A single tyrosine is the only aromatic residue at the site we are aiming for on a YcfL family protein from Ferrimonas. It sits in a helical stretch beside strands and loops that mix polar, charged and greasy side chains. Facing this surface is a helical minibinder of 93 residues.

The target: MRALILGLLLVIGGCSSQTAGIAVRSDTTEVRVDSYAVADDITLAEVKQRNVGGMLQGSALIISTTSTDRYWQYKFTFFDVEGFPIEVDSSNWVPLNLHGGEQRALQATANNAGAISFELVVRPATDE

The starting binder: SEALEELRRAFKEMQEALEELRRRARERGEEEEGGSSYFLKQFPYAKRPYAIAALSEAMWRFVRRSPKFTPEERERMRRAYERVERAYERVRQ

Computed backbone of the complex, before any changes:
């Protein structure tokens, strides 16, 4: 089981044209669009955060705007009061299969009480 | 085509209505859910009819679920959503 995970990680990192997607931050009203194709196929809405047990929890709604089933991956990154990313080495891409037109809530909770904001990035899955 | 232009116009009007309803809710002092809540700027990138249909359904579900909107505001959004849906069906035919 563990050996298969290492092989998958190597594949994910190699695609120069497919590493871009869309990103949102909890502390701004702006969306970063690194790929217009991705922005035409999914959107993010209802971006919010709250404290749960003294830790920051972030959430967003992802909406498929394509009629076909698609494989995505997403990653939450948390930031401290100075804007530096926290727990970068433990932040991982999470696979996501969305049916056409599906809406789904994505959530993550920081493992560090210093987190005050987050960024969510979504991009195509790279299992080519 | 005329059907596609009608669909895009209906969608734009729905987006504008939602922005106004959100503004009115803020003026009433309705509390935003924890953290920031915003519309993503990627809505202008929705060019395909299916994407427009999916986003208008999402906007309607948001208004329908949210306790901060009045019954009249929900009815306005329901009618706007129905106009988009009718235009979408014409594009599909």
């Amino acid at each position: 089981m563990r050996a298969l995970i290492l092989g998958l990680l190597l594949v994910i990192g190699g695609c120069s044209s497919q590493t871009a997607g869309i990103a949102v931050r909890s502390d701004t009203t702006e969306v970063r669009v690194d790929s217009y194709a991705v922005a035409d196929d999914i959107t993010l809405a209802e971006v919010k955060q709250r404290n749960v047990g003294g830790m920051l929890q972030g959430s967003a709604l992802i909406i498929s705007t394509t009629s076909t089933d698609r494989y995505w991956q997403y990653k939450f990154t948390f930031f401290d009061v100075e804007g530096f990313p926290i727990e970068v080495d433990s932040s991982n891409w999470v696979p996501l299969n969305l049916h056409g037109g599906e809406q789904r809530a994505l959530q993550a909770t920081a493992n560090n009480a210093g987190a005050i904001s987050f960024e969510l990035v979504v991009r195509p899955a790279t299992d080519e | 085509s005329e059907a596609l232009e009608e669909l895009r116009r209906a969608f734009k009007e729905m987006q504008e209505a939602l922005e106004e309803l959100r503004r009115r809710a803020r003026e009433r002092g309705e509390e935003e859910e924890g953290g920031s809540s915003y519309f993503l700027k990627q809505f202008p990138y929705a060019k395909r009819p299916y994407a427009i249909a999916a986003l208008s359904e999402a906007m309607w579900r948001f208004v329908r679920r949210s306790p901060k909107f009045t019954p009249e505001e929900r009815e306005r959004m329901r009618r706007a959503y129905e106009r988009v849906e009718r235009a979408y069906e014409r594009v599909r035919q």

The structures and binding outcomes here all come from prediction, and none has been measured. Each design makes one mutation in the binder and is compared with the template, the best design up to that point.

## Design 1: Ala51→Ser

Ala51, in the binder's third helix, rests against Thr65 in a target loop. Once the Ala51→Ser variant is adopted, the binder is predicted to hold the target more loosely. No reliable pose emerges. Serine adds only a hydroxyl, so this spot may prefer a small, nonpolar side chain.

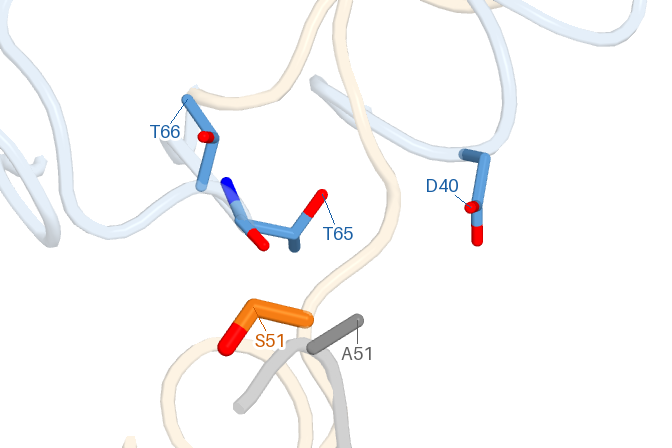
Ala51→Ser near Asp40, Thr65 and Thr66, with the old side chain in gray, the new one in orange and target residues in blue. Each close-up shows one of several predicted models, with close polar atoms joined by dashes; the text goes by what most predictions agree on, which may be fewer bonds.

## Design 2: Arg48→Gln

From a binder loop, Arg48 forms salt bridges with the target's Asp40 and Asp41 and hydrogen bonds to the Asp40 backbone. Think of Arg48→Gln as a major downgrade to predicted binding. The binder cannot be placed with confidence. Glutamine can donate hydrogen bonds, but it is shorter and neutral, which probably leaves both aspartates without a partner.

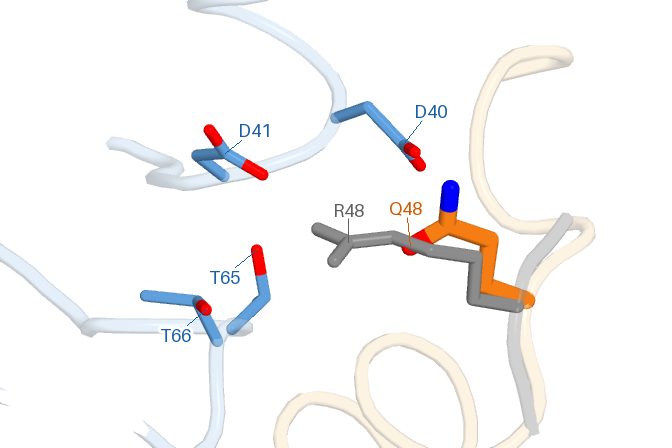
Arg48→Gln with the target's Asp40 and Asp41.

## Design 3: Leu55→Phe

Leu55, in the third helix, touches the target's Thr43 and Thr65. Upon Leu55→Phe, the modelled complex forms less readily. Its geometry is uncertain, but a rigid ring may fit against the two threonines less comfortably than leucine does.

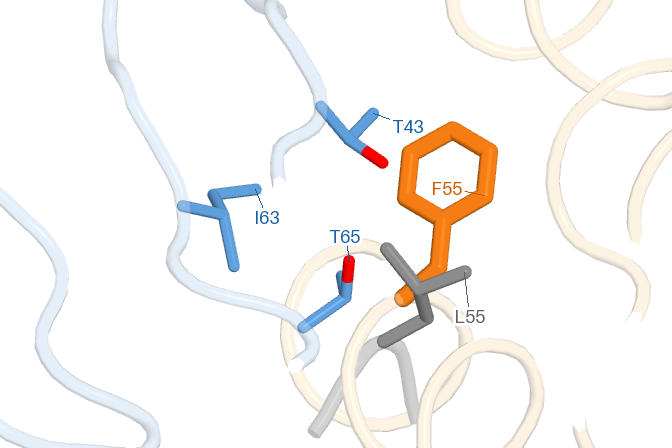
Leu55→Phe with the target's Thr43, Ile63 and Thr65.

## Design 4: Arg48→Tyr

Here tyrosine replaces the arginine that pairs with the target's Asp40 and Asp41. With Arg48→Tyr in place, the binder is expected to bind far more loosely, and it finds no convincing pose. Tyrosine offers reach and a hydroxyl, but these are apparently no substitute for positive charge.

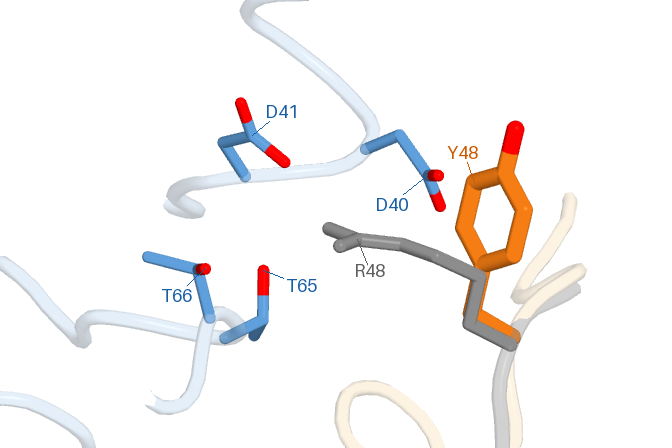
Arg48→Tyr with the target's Asp40 and Asp41.

## Design 5: Arg48→Trp

Tryptophan now takes the position opposite the same two target aspartates. Arg48→Trp amounts to a steep downgrade in computed binding. The docking is unreliable, and a bulky, neutral indole seems a poor match for an acidic patch.

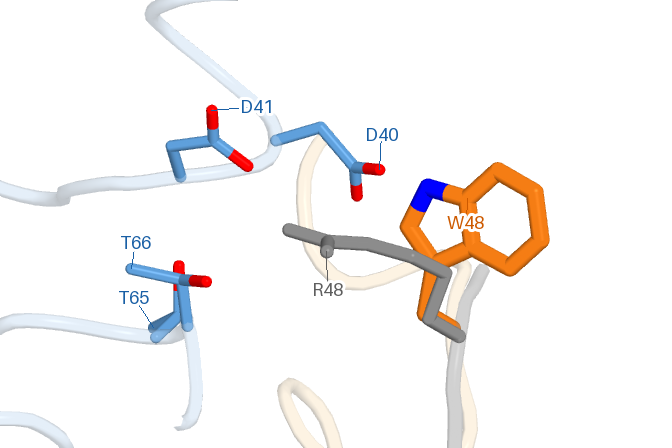
Arg48→Trp with the target's Asp40 and Asp41.

## Design 6: Tyr38→Glu

Tyr38, in the binder's second helix, lies against the target's Val24, Thr29 and Val47 and hydrogen bonds to the backbone of Arg25. After Tyr38→Glu, the complex is predicted to form much less readily. No trustworthy pose remains. The likely cost is twofold: the ring that covered the valines is gone, and a negative charge faces a greasy surface.

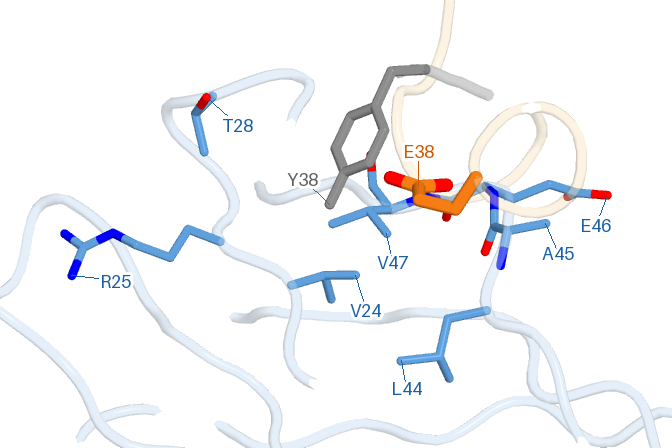
Tyr38→Glu with the target's Val24, Arg25 and Val47.

## Design 7: Arg48→Ala

This mutation trims the binder's partner for Asp40 and Asp41 down to a methyl group. Once Arg48→Ala is adopted, the predicted grip is far looser, with no dependable pose. Alanine is too small to clash, so the common thread across all four replacements appears to be the loss of arginine's charge and reach.

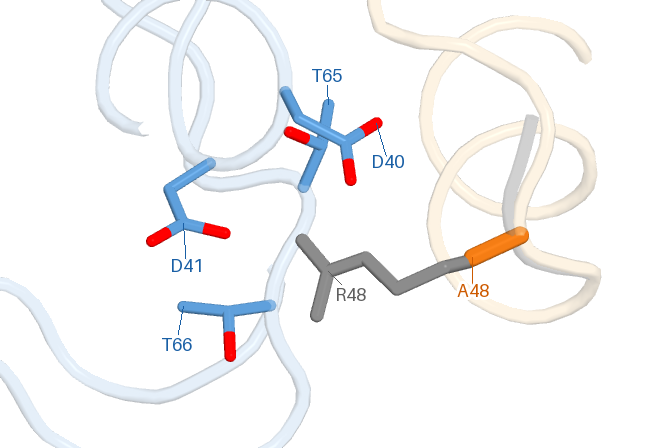
Arg48→Ala with the target's Asp40 and Asp41.

## Design 8: Tyr50→Ser

Tyr50, in the third helix, spreads across the target's Thr65, Thr66, Ser67 and Gly101, and hydrogen bonds to the Gly101 backbone. Think of Tyr50→Ser as a large downgrade to expected binding. The binder's placement becomes uncertain. Serine keeps a hydroxyl, but is presumably too short to cover that surface or reach the glycine.

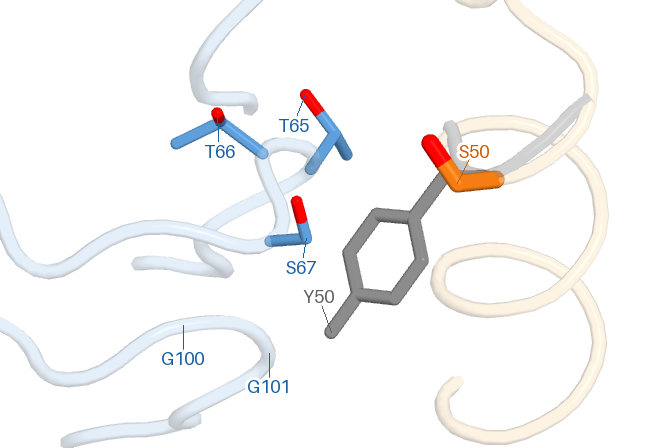
Tyr50→Ser with the target's Thr65, Thr66, Ser67 and Gly101.

## Design 9: Ala51→Ile

Isoleucine puts a branched, greasy side chain where the binder's alanine meets the target's Thr65. Upon Ala51→Ile, the modelled complex forms far less readily, and no clear pose is found. Taken with the milder loss from serine, this suggests a tight space that suits little beyond a methyl group.

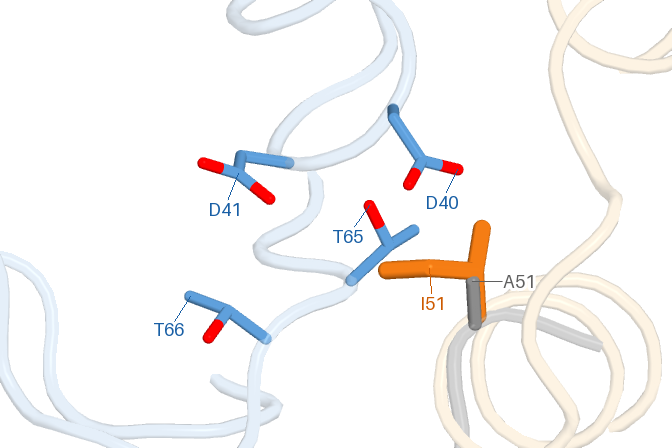
Ala51→Ile with the target's Asp40 and Thr65.

## Design 10: Ala58→Leu

Ala58, farther along the third helix, contacts Ile63 on a target strand. The Ala58→Leu variant is predicted to bind more loosely. Its pose is unresolved. Leucine and isoleucine are natural partners, but there may be no room here for three more carbons.

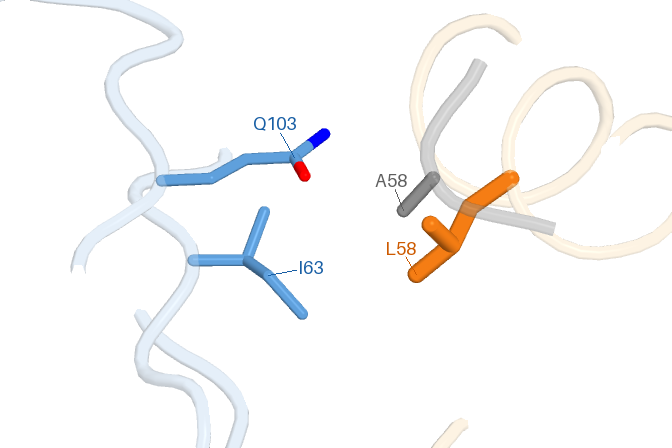
Ala58→Leu with the target's Ile63 and Gln103.

## Design 11: Tyr50→Asn

An amide replaces the binder ring that spans the target's Thr65 to Ser67 and Gly101. Count Tyr50→Asn as a severe downgrade to computed binding. The model settles on no firm arrangement. As with serine, a small polar group seems unable to stand in for a broad aromatic face.

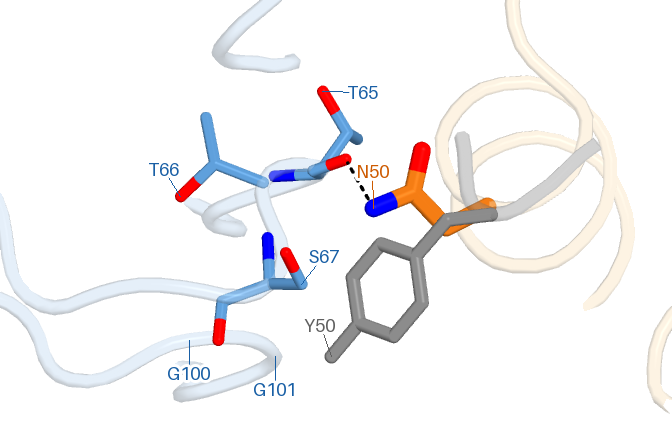
Tyr50→Asn with the target's Thr65, Thr66, Ser67 and Gly101.

## Design 12: Gly35→Pro

Gly35, near the start of the second helix, has no consistent contact with the target. Upon Gly35→Pro, the complex is predicted to form more readily, and this design becomes the template.

Pro35 leans on the target's Glu46, and the pose shifts. The binder's Lys41 gains hydrogen bonds to the side chain and backbone of target Thr29, and its Gln42 meets target Ile22, while its Leu55 loses touch with target Thr65. Replacing a flexible glycine may steady the helix, though that is hard to separate from the new contacts.

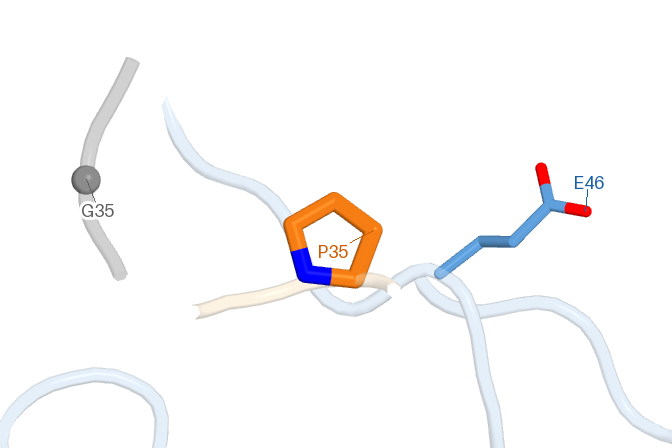
Gly35→Pro with the target's Glu46.

## Design 13: Ala58→Leu with Pro35

In the shifted template, Ala58 still touches the target's Ile63. Once Ala58→Leu is added here, the binder is expected to bind much more loosely, and no credible pose results. Losses in two backgrounds strengthen the inference that the helix lies too close to Ile63 for leucine.

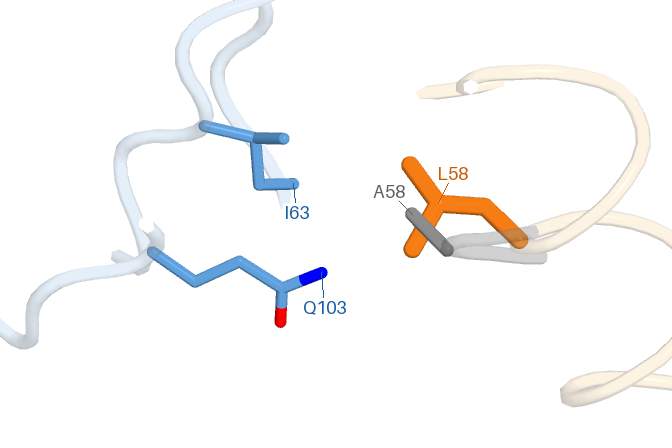
Ala58→Leu in the Pro35 template, with the target's Ile63 and Gln103.

## Design 14: Glu57→Asp

Glu57, in the third helix, makes no lasting contact with the target. Think of Glu57→Asp as an upgrade to predicted binding, and the new template keeps it alongside Pro35. Asp57 only grazes the target's Gln103, and the binder's Gln42 lets go of target Ile22. The charge is unchanged and the side chain one carbon shorter, but the contacts do not account for the gain.

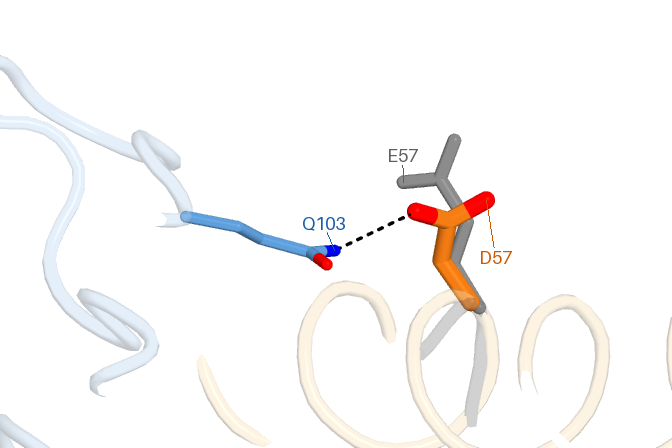
Glu57→Asp with the target's Gln103.

## Design 15: Phe39→Trp

In the current template, Phe39 of the second helix sits on the target's Ala45. Following Phe39→Trp, the modelled complex forms much less readily. With no secure pose to inspect, one plausible reading is that the double ring is too large to lie against that strand.

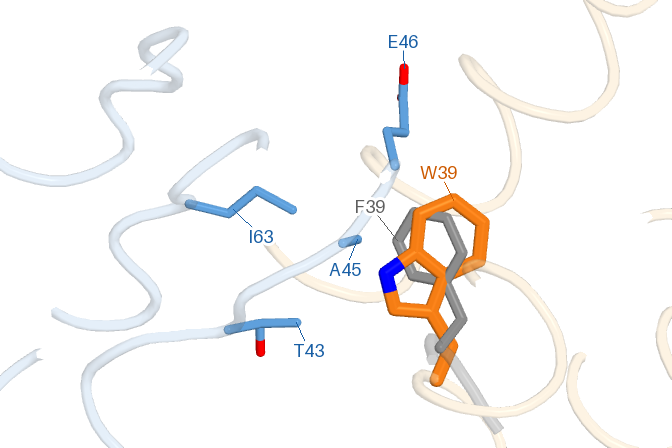
Phe39→Trp with the target's Thr43, Ala45, Glu46 and Ile63.

## Design 16: Tyr45→Phe

Tyr45, also in the second helix, nestles against the target's Val33, Ala39 and Tyr36, the site's lone aromatic. With Tyr45→Phe adopted, the binder is predicted to bind far more loosely. Phe45 touches the same three residues, so the contacts leave this unexplained. The hydroxyl is the only chemical difference, and it seems to matter.

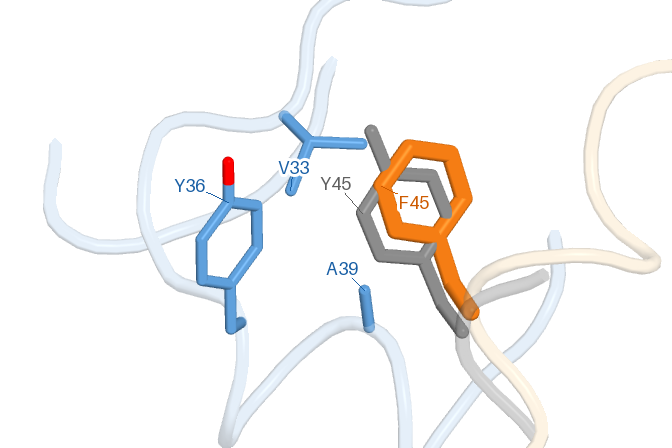
Tyr45→Phe with the target's Val33, Tyr36 and Ala39.

## Design 17: Pro35→Asn

In the template carrying Asp57, Pro35 no longer has a stable contact with the target. Pro35→Asn comes out as a large upgrade to predicted binding, and it is kept.

Asn35 packs against the target's Glu46 and Val47 and hydrogen bonds to the Val47 backbone. Elsewhere, the binder's Ala51 picks up target Asp40, and its Tyr38 gives up a contact with target Val31. The amide probably helps by engaging exposed target backbone, which neither glycine nor proline has a polar side chain to do.

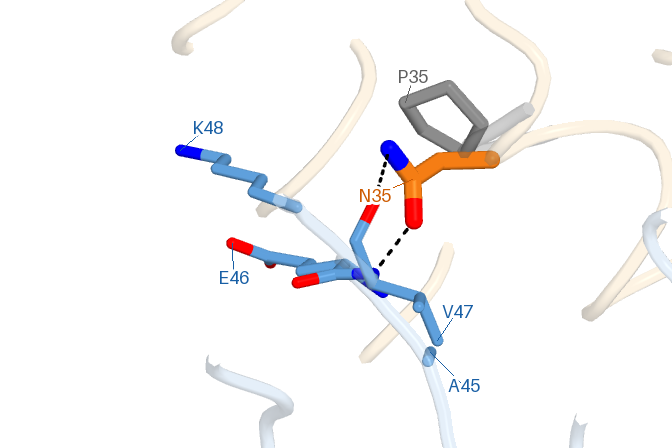
Pro35→Asn with the target's Glu46 and Val47.

## The resulting binder

The best design overall differs from the start by Gly35→Asn/Glu57→Asp. It is predicted to bind far better, and its interface is modelled with confidence.

Its sequence: SEALEELRRAFKEMQEALEELRRRARERGEEEEGNSSYFLKQFPYAKRPYAIAALSDAMWRFVRRSPKFTPEERERMRRAYERVERAYERVRQ

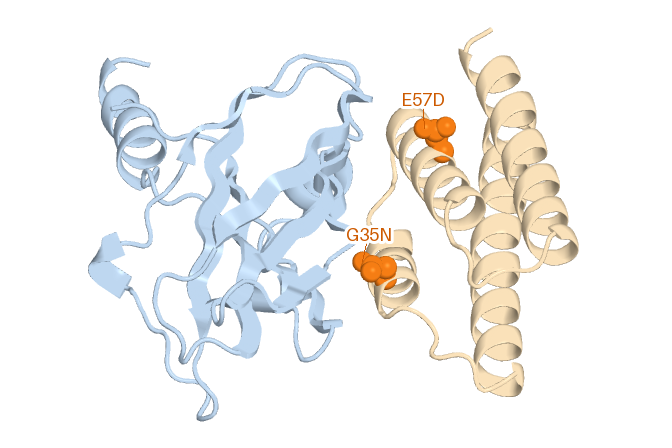
The final complex, with the target in pale blue, the binder in pale orange and the side chains that differ from the start as orange spheres.

## What this target wants

The predictions favor arginine at binder position 48, paired with the target's Asp40 and Asp41. They also favor binder tyrosines at 38, against target Val24 and Val47; at 45, beside target Tyr36; and at 50, across the target's Thr65 loop. At binder position 35, asparagine does best of the three residues tried, apparently by bonding to the target's Val47 backbone. Aspartate is preferred to glutamate at 57, for unclear reasons.

Close packing seems to call for restraint in the binder: alanine at 51 and 58, leucine at 55 and phenylalanine at 39. Its Lys41, Gln42, Phe62 and Arg65 also contribute contacts, the last a salt bridge to target Glu46, but these positions are untested.

The models argue against neutralizing position 48, trading the rings at 38 or 50 for smaller polar or charged groups, removing the hydroxyl at 45, and adding bulk at 39, 51, 55 or 58.